The starting design is an antibody Fv modelled against a replication protein from Bacilli, possibly just one domain of it.

Target sequence: MSSLLIDEHPLVVLPSLAKEIGLNEAIMLQQIHFWISKRKHFEDGRYWVYNSYDSWAEQFPFWSKSTIIRILKRLEDRGLIESGNYNRLKIDNTKWYTVNYVKVSELPRKNTPSSQVE

Starting design: VH: QVHLVQSGAEVKEPGSSVTVSCKASGGTFNDYYFSWVRQAPGQGLEWMGGINPRSGSTTSAQRFQGRVTFTADESTTTVYMDLSSLRSDDTAVYYCAREYSGFPGRSSYLSSEEYGSWGQGTLVTVSS VL: EIVMTQSPATLSLSSGERATLSCRASRSVYWSVAWYQQKPGQAPRLLIYDASKRATGFSARFAGSGSGTEFTLTISSLQSEDSAIYYCQQDYSLPPWTFGQGTKVEIK

Co-folded model of the target and the binder:
């Protein structure tokens, strides 16, 4: 029997992260990290992801665009993500995002090993 | 709907260079990462590198660095691979492939075309 | 730098048998594995993406499974048209995307 109730790729919720920064913020931060981990876009010594707010909304159909904007703003205000622009064309305003892993590692939580992904 | 069409087969002398083109139709050109993969006769698939047209950034597999250049032309929706200093062991079929890179749809509902697609391949023969 | 290792190198089976192809990643690629079918003289065709999603145009006889480091392609009832080389590929991390060396499936 599949461990998933329905056939889709799940979003990952890390309970201690969710407790510290909020459920929605933990979901979004983990998703940004997932796309960063694909290492598709390397700029200024770091890996990035880029999306429009519409594309973020497609990944999170249970949130409005305004909710997504607030979540991203809270993550950025906490210094947990950074935004940028590496678009070649000046008229392209698509935002690029990366995770500040130093700031994430400084969050108060138990001494949980990094291999806790299960 | 979405197709990658590559330039025709080429026969080259050792030491020369080759350019393979790959024209994309369908979709928004800057929403895709374009990779080049080659296959020598009777061998497996070898990733060579690629280009992100949105940023203009390129990446090359280490064994091809210094010999390969990737470019993109948005006006013609075409990507190019230039391989120089050709050797007989560069004889291979060269494929372009693309993958949706910046605006994934709902992860549970990506079509196989949105996930990625391949060109028909271009045989490059380097005579000895 | 993620190495994808396929086994077996060749799988010779009778029509109607179940084929099981294995693919192992040198470190976790989560579910970011694709399988390709390649017949002689043709480009690879995407068969499975995201470890378990079947591409359009392939029979339900093809099933992908696994996550992390261990992945399996299963062909539940082997048909003559399934004779091909099958490649697994990680698309979790660039550069480089890496392919397994291939498993050749033959009908005996």
């Amino acid at each position: 029997m599949s461990s998933l109730l329905i056939d889709e790729h799940p979003l990952v919720v890390l309970p201690s992260l969710a407790k510290e920064i909020g459920l929605n913020e933990a979901i979004m931060l983990q998703q940004i990290h997932f796309w960063i981990s694909k290492r598709k876009h390397f700029e200024d010594g770091r890996y990035w992801v880029y999306n429009s707010y519409d594309s973020w909304a497609e990944q999170f159909p249970f949130w409005s665009k305004s909710t997504i904007i607030r979540i991203l703003k809270r993550l950025e205000d906490r210094g947990l993500i950074e935004s940028g622009n590496y678009n070649r064309l000046k008229i392209d305003n698509t935002k690029w995002y990366t995770v500040n892993y130093v700031k994430v590692s400084e969050l108060p939580r138990k001494n949980t090993p990094s291999s806790q992904v299960e | 709907q979405v197709h990658l069409v590559q330039s025709g087969a080429e026969v080259k002398e050792p030491g020369s260079s080759v350019t393979v083109s790959c024209k994309a139709s369908g979709g928004t050109f800057n929403d895709y990462y374009f990779s080049w993969v080659r296959q020598a006769p009777g061998q497996g698939l070898e990733w060579m590198g690629g280009i992100n047209p949105r940023s203009g950034s390129t990446t090359s597999a280490q064994r091809f660095q210094g010999r390969v250049t990737f470019t993109a032309d948005e006006s013609t929706t075409t990507v190019y691979m230039d391989l120089s200093s050709l050797r007989s062991d560069d004889t291979a079929v060269y494929y372009c492939a693309r993958e949706y890179s910046g605006f994934p749809g709902r992860s549970s509902y990506l079509s196989s075309e949105e996930y990625g697609s391949w060109g028909q391949g271009t045989l490059v023969t380097v005579s000895s | 730098e993620i190495v994808m290792t396929q086994s077996p190198a060749t799988l010779s089976l009778s029509s109607g048998e179940r084929a099981t192809l294995s693919c192992r990643a040198s470190r976790s690629v989560y579910w970011s594995v694709a399988w390709y079918q390649q017949k002689p003289g043709q480009a690879p065709r995407l068969l499975i993406y995201d470890a378990s999603k079947r591409a359009t145009g392939f029979s339900a006889r093809f099933a992908g499974s696994g996550s992390g480091t261990e992945f399996t392609l299963t062909i539940s009832s082997l048909q003559s048209e399934d004779s091909a080389i099958y490649y697994c590929q990680q698309d979790y991390s660039l550069p480089p995307w890496t392919f397994g060396q291939g498993t050749k499936v033959e009908i005996k």

Numbering is sequential along each chain, and binder residues are labelled heavy or light. Structures and outcomes alike are computed, so every change in binding here is a prediction that has not been measured.

Heavy CDR-H2 lies against the target's strands, around His41, Glu43, Tyr50 and Trp96, and reaches the loop carrying Arg88 and Asp92. CDR-H3 runs from target Lys40 to the helical residues Trp35 and Glu58, while the light chain meets target His9 and the stretch from Ser37 to Lys40. Each candidate is built on and compared with the reference, meaning the best design so far.

The first candidate combines heavy Pro53→Tyr, heavy Arg106→Asn and light Pro95→Tyr, and is predicted to bind worse. In the reference the prolines only graze target Arg88 and Arg39, respectively, and heavy Arg106 rests on target Glu58. The candidate has no reliable pose, and no single replacement can be blamed.

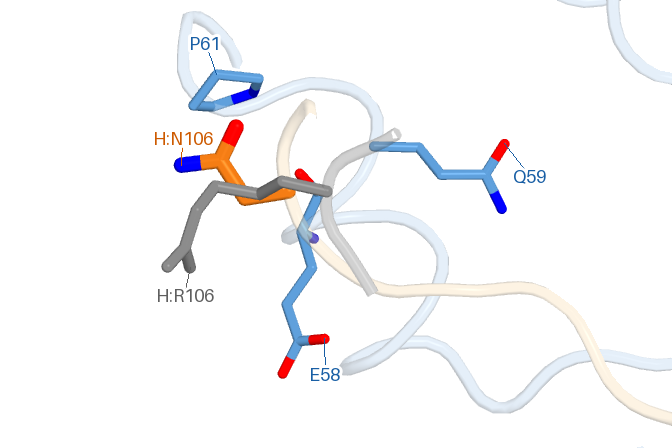
Heavy Arg106→Asn near target Glu58, Gln59 and Pro61, with the old side chain gray, the new one orange and target residues blue. Only one of the repeated predictions is pictured each time, with dashes for its possible hydrogen bonds; the text counts only contacts that most of the models share.

Light Leu94→Ile gives a predicted loss. The leucine packs against target Lys40 and shares a backbone hydrogen bond with Lys38. Isoleucine branches closer to the backbone and might disturb that arrangement, though its placement is too uncertain to tell.

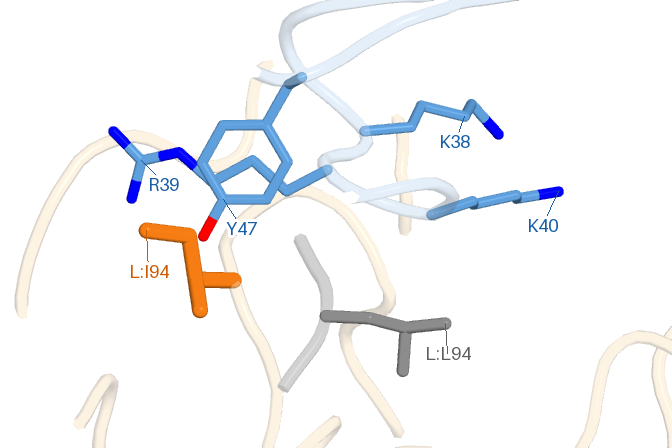
Light Leu94→Ile, laid onto the reference pose, with target Lys38, Arg39, Lys40 and Tyr47.

With heavy Pro104→Asn, light Ser93→Tyr and light Leu94→Met, the modelled interface deteriorates. This trades away heavy Pro104, which packs on target Trp35, and again alters light Leu94; light Ser93 only skims target Ser37 to Arg39. No dependable pose emerges to separate their effects.

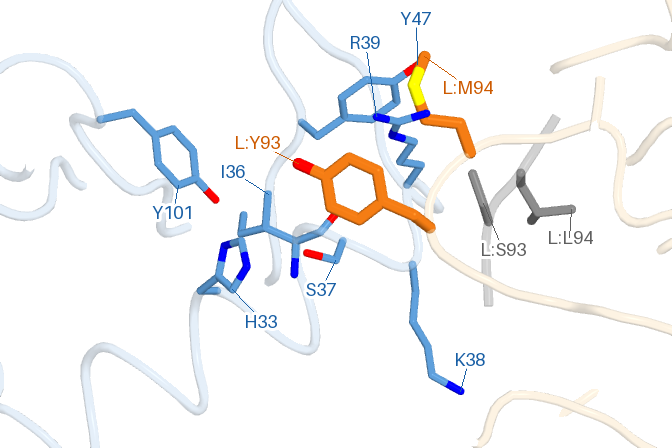
Light Ser93→Tyr and Leu94→Met, laid onto the reference pose, near target Ser37, Lys38 and Arg39.

Heavy Pro53→Ile is predicted to bind better and becomes the reference. Where proline only brushed target Arg88, isoleucine hydrogen-bonds to it through the backbone. Proline lacks a backbone NH and restricts loop shape, so the benefit may come from freeing the main chain. Heavy Asn30 also gains a hydrogen bond to target Asp92, while light Asp50 loses one to target His9.

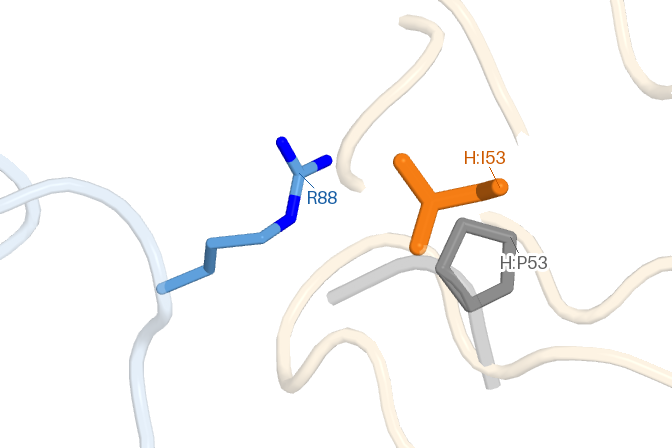
Heavy Pro53→Ile beside target Arg88.

Heavy Ser101→Arg, heavy Gly102→Arg and light Leu94→Gln together bring a large predicted loss. Heavy Ser101 hydrogen-bonds to target His41 and Tyr50, heavy Gly102 sits near Tyr50 and Asn51, and light Leu94 contacts target Lys38 and Arg39. Long cationic side chains could crowd this already basic patch, but without a trustworthy pose or separate replacements that is a guess.

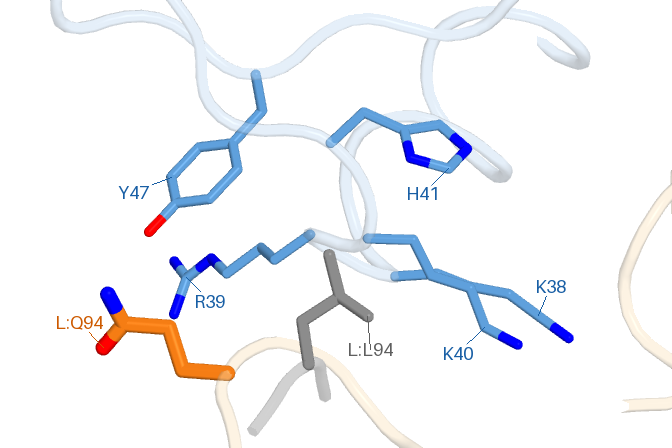
Light Leu94→Gln, laid onto the reference pose, with target Lys38, Arg39, Lys40 and His41.

Heavy Ser55→Lys is predicted to bind much worse. The serine tucks against target Trp96, and the lysine version finds no convincing pose. A long side chain may not fit there, even with acidic target Glu43 nearby.

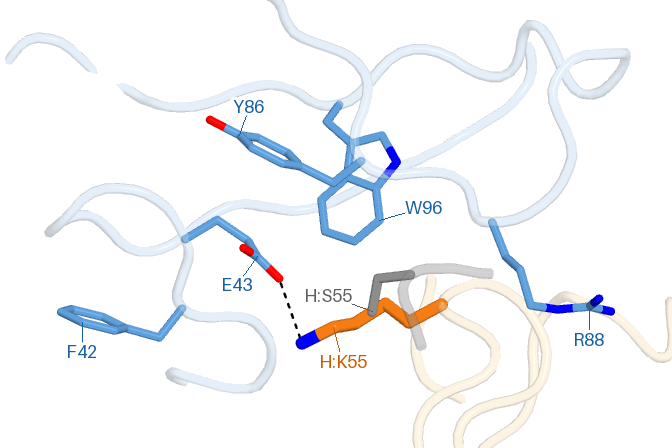
Heavy Ser55→Lys among target Glu43, Tyr86, Arg88 and Trp96.

For heavy Tyr100→Trp, heavy Ser107→Asn and light Trp31→Tyr, the modelled interface deteriorates sharply. Heavy Tyr100 hydrogen-bonds to target Asn51 and Ser55, light Trp31 packs on target His9 and Phe34, and heavy Ser107 hardly reaches target Glu58. Both aromatic replacements disturb existing contacts, but the pose is too uncertain to assign the cause.

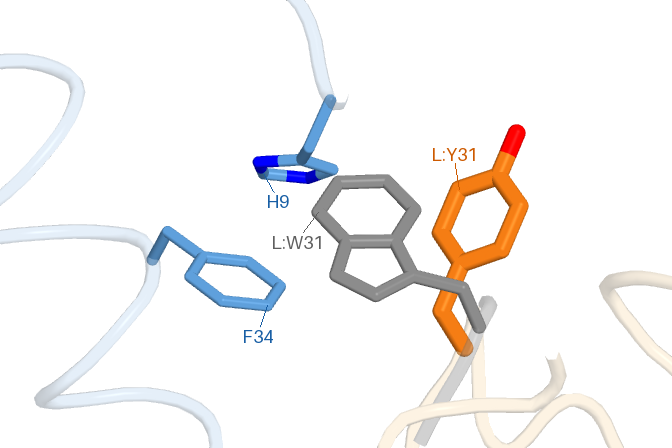
Light Trp31→Tyr, laid onto the reference pose, with target His9 and Phe34.

Heavy Arg106→Tyr leaves predicted binding about the same and is not kept. The arginine has no stable contact in this reference, whereas tyrosine packs on target His9 and Leu11 and hydrogen-bonds to the Pro10 backbone. Heavy Pro104 meanwhile loses its packing on target Gln59, which may offset those additions.

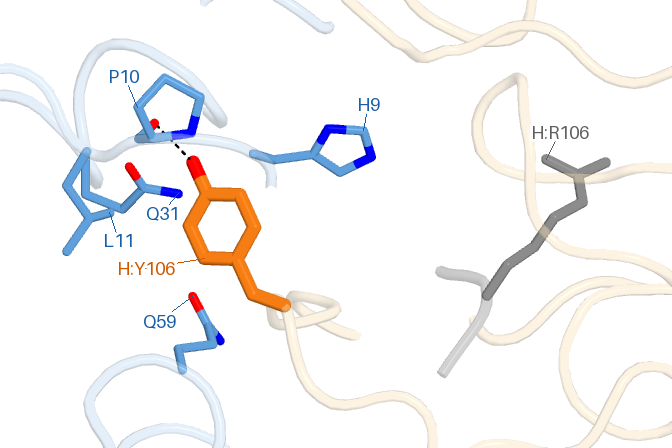
Heavy Arg106→Tyr, with the old binder laid onto the new pose, near target His9, Pro10, Leu11 and Gln59.

Heavy Ser55→Thr produces a large predicted loss. Threonine keeps the hydroxyl and adds only a methyl group, yet the complex no longer settles into a credible pose. Together with the lysine result, this suggests very little room where the serine meets target Trp96.

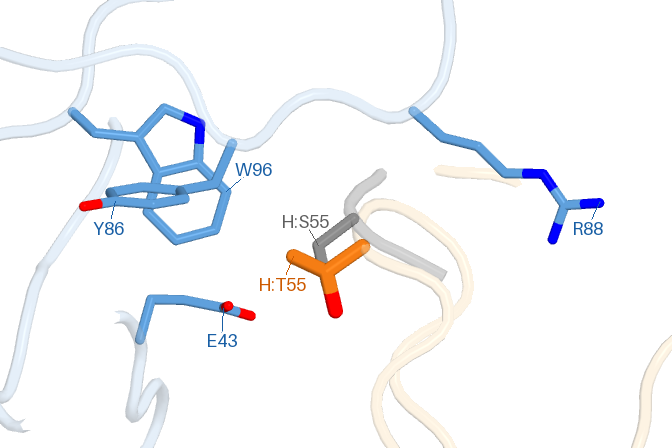
Heavy Ser55→Thr among target Glu43, Tyr86, Arg88 and Trp96.

Heavy Tyr33→Leu, heavy Phe103→Pro and light Tyr92→Phe yield a predicted gain, and all three enter the reference. Heavy Leu33 packs on target Lys40, where tyrosine had no lasting contact, and light Phe92 now sits against target Ser37. Heavy Pro103 packs on target Tyr50, giving up the phenylalanine's broad packing from Trp35 to Val49 and its backbone hydrogen bonds.

The pose shifts as well. Hydrogen bonds to target Tyr50 pass from heavy Asn52 and Ser101 to heavy Asp31 and Arg54, heavy Ser55 bonds to target Glu43, and heavy Asn30 releases target Asp92. Proline may stiffen CDR-H3 in a useful shape, but the credit belongs to the set.

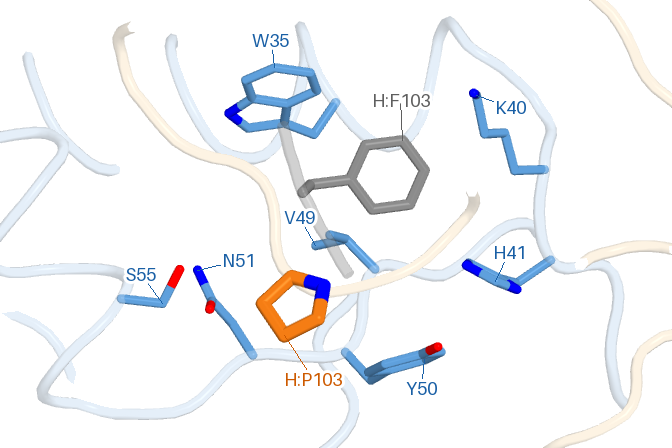
Heavy Phe103→Pro with target Trp35, Lys40, His41, Val49, Tyr50 and Asn51.

On this new reference, heavy Arg106→Tyr makes no clear predicted difference and is dropped. Arginine's packing on target Glu58 gives way to packing and a backbone hydrogen bond at His9. Heavy Ser108 and Tyr109 also pick up target Trp35, and the latter Phe34. The contacts don't explain why this brings no gain.

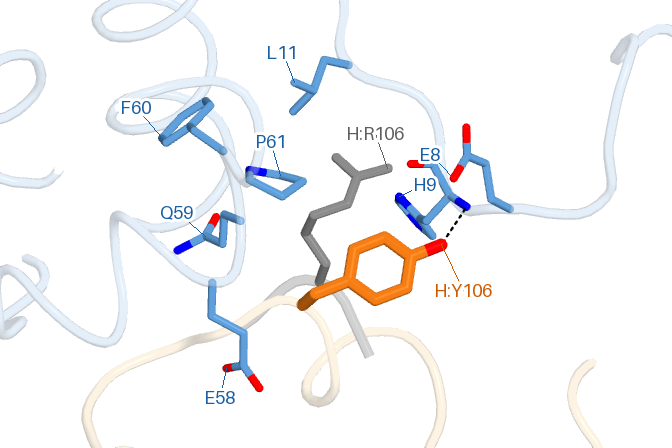
Heavy Arg106→Tyr near target His9, Leu11, Glu58 and Gln59.

Heavy Arg54→Ser is predicted to bind far worse. The arginine packs on target Tyr50 and Trp96, hydrogen-bonds to Tyr50, pairs backbones with Arg88 and forms a salt bridge with Asp92. Serine has neither the reach nor the charge, which probably explains why no firm pose remains.

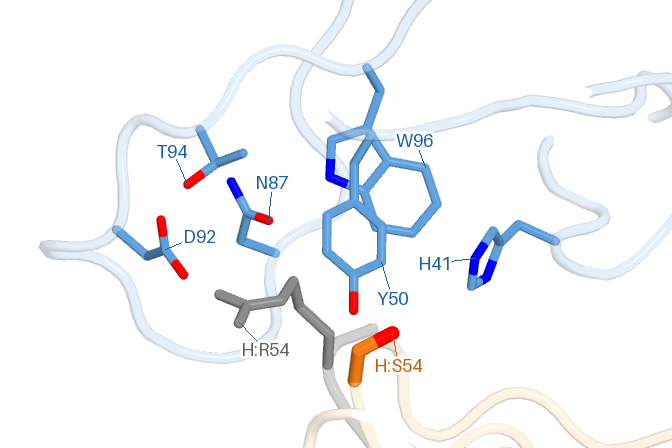
Heavy Arg54→Ser with target Tyr50, Asp92, Thr94 and Trp96.

With heavy Ser101→Gly the modelled interface improves, making this the reference. Glycine gives up packing on target Lys40 but keeps the backbone hydrogen bonds to His41 and Tyr50. New packing joins heavy Pro103 to target Asn51, heavy Tyr109 to target Phe34 and light Leu94 to target Phe42, although heavy Arg54 loses its hydrogen bond to target Tyr50. Removing the side chain plausibly lets the loop seat better.

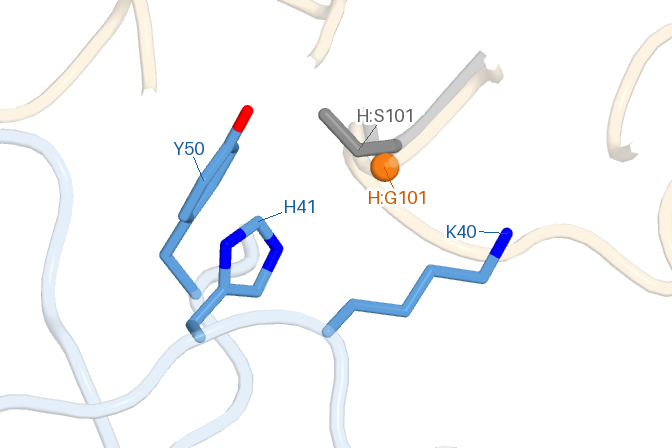
Heavy Ser101→Gly beside target Lys40, His41 and Tyr50.

Heavy Ser55→Tyr gives a large predicted loss. Serine hydrogen-bonds to target Glu43 and packs on Tyr86 and Trp96, while tyrosine packs on Tyr50, Asn87 and Trp96 in a shifted pose. Heavy Arg54 comes off target Trp96, and heavy Ser57 and Asn30 lose hydrogen bonds to target Glu43 and Tyr50, respectively. Extra bulk again seems to be the problem, here displacing its neighbours.

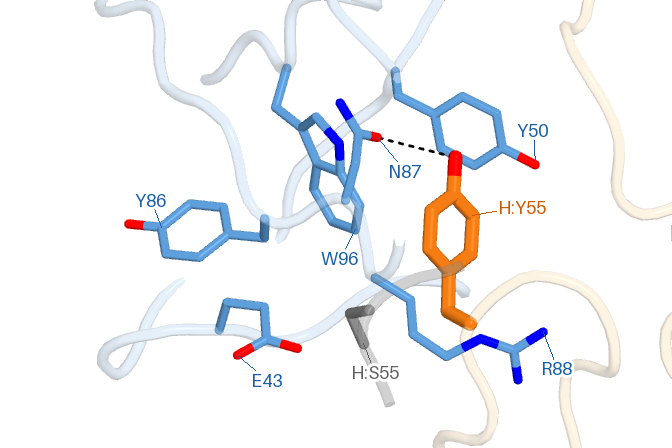
Heavy Ser55→Tyr with target Glu43, Tyr50, Tyr86, Asn87 and Trp96.

Heavy Arg106→Tyr, now alongside heavy Gly101, leaves the modelled interface about as good as before, so arginine stays. Both side chains only graze the target around Glu58 and Gln59. Heavy Arg54 regains its hydrogen bond to target Tyr50 without evident benefit.

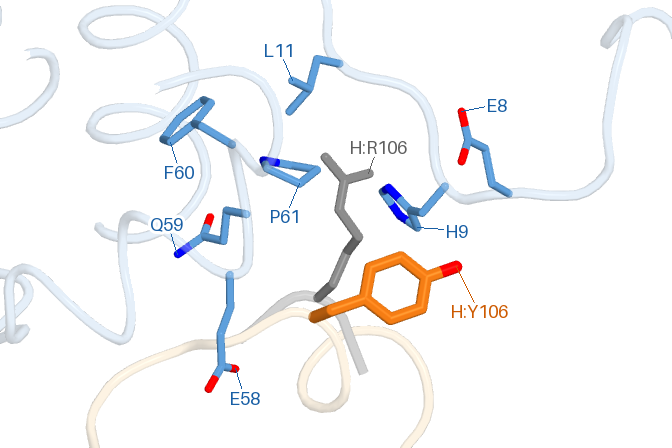
Heavy Arg106→Tyr near target Glu8, His9, Glu58 and Gln59.

Heavy Arg54→Thr is predicted to bind worse. Threonine preserves the packing on target Tyr50 and Trp96 and the backbone bond with Arg88, and even hydrogen-bonds to Tyr50. It loses the Asp92 salt bridge and the Thr94 hydrogen bond, and heavy Asn30 lets go of target Tyr50. As with serine, arginine's length and charge appear to be what is missing.

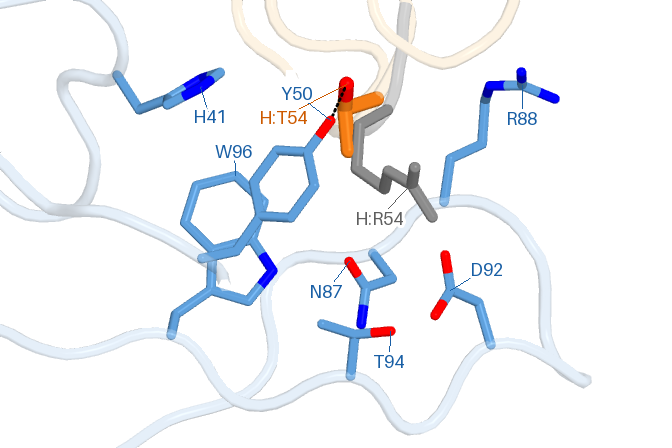
Heavy Arg54→Thr with target Tyr50, Arg88, Asp92, Thr94 and Trp96.

The best design overall carries heavy Tyr33→Leu, Pro53→Ile, Ser101→Gly and Phe103→Pro, plus light Tyr92→Phe. It is predicted to bind far better than the start, with moderate confidence in the modelled interface.

Final design: VH: QVHLVQSGAEVKEPGSSVTVSCKASGGTFNDYLFSWVRQAPGQGLEWMGGINIRSGSTTSAQRFQGRVTFTADESTTTVYMDLSSLRSDDTAVYYCAREYGGPPGRSSYLSSEEYGSWGQGTLVTVSS VL: EIVMTQSPATLSLSSGERATLSCRASRSVYWSVAWYQQKPGQAPRLLIYDASKRATGFSARFAGSGSGTEFTLTISSLQSEDSAIYYCQQDFSLPPWTFGQGTKVEIK

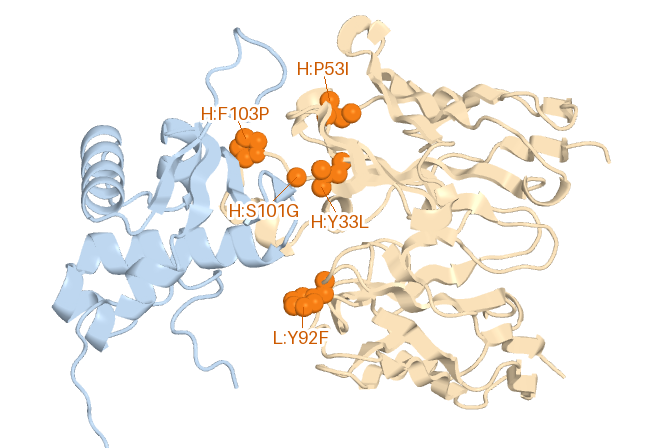
The final complex, with the target pale blue, the binder pale orange and side chains that differ from the start as orange spheres.

For this target, the predictions favor a close fit against His41, Glu43, Tyr50 and Trp96. CDR-H2 does best with arginine at heavy 54, spanning the aromatics to reach target Asp92, a small serine at heavy 55, and isoleucine over proline at heavy 53. In CDR-H3, glycine at heavy 101 suits the backbone bonds to target His41 and Tyr50, and prolines at heavy 103 and 104 pack across target Tyr50, Asn51 and Trp35.

Acidic heavy Glu74, heavy Glu99 and light Asp50 meet target Arg88, Lys40 and Lys38, though none was varied. Heavy Leu33 and light Phe92 add nonpolar packing but, like heavy Pro103, are supported only as a set. The predictions argue against shortening heavy Arg54, enlarging heavy Ser55 or replacing light Leu94, even with isoleucine, and they show nothing gained from tyrosine at heavy 106.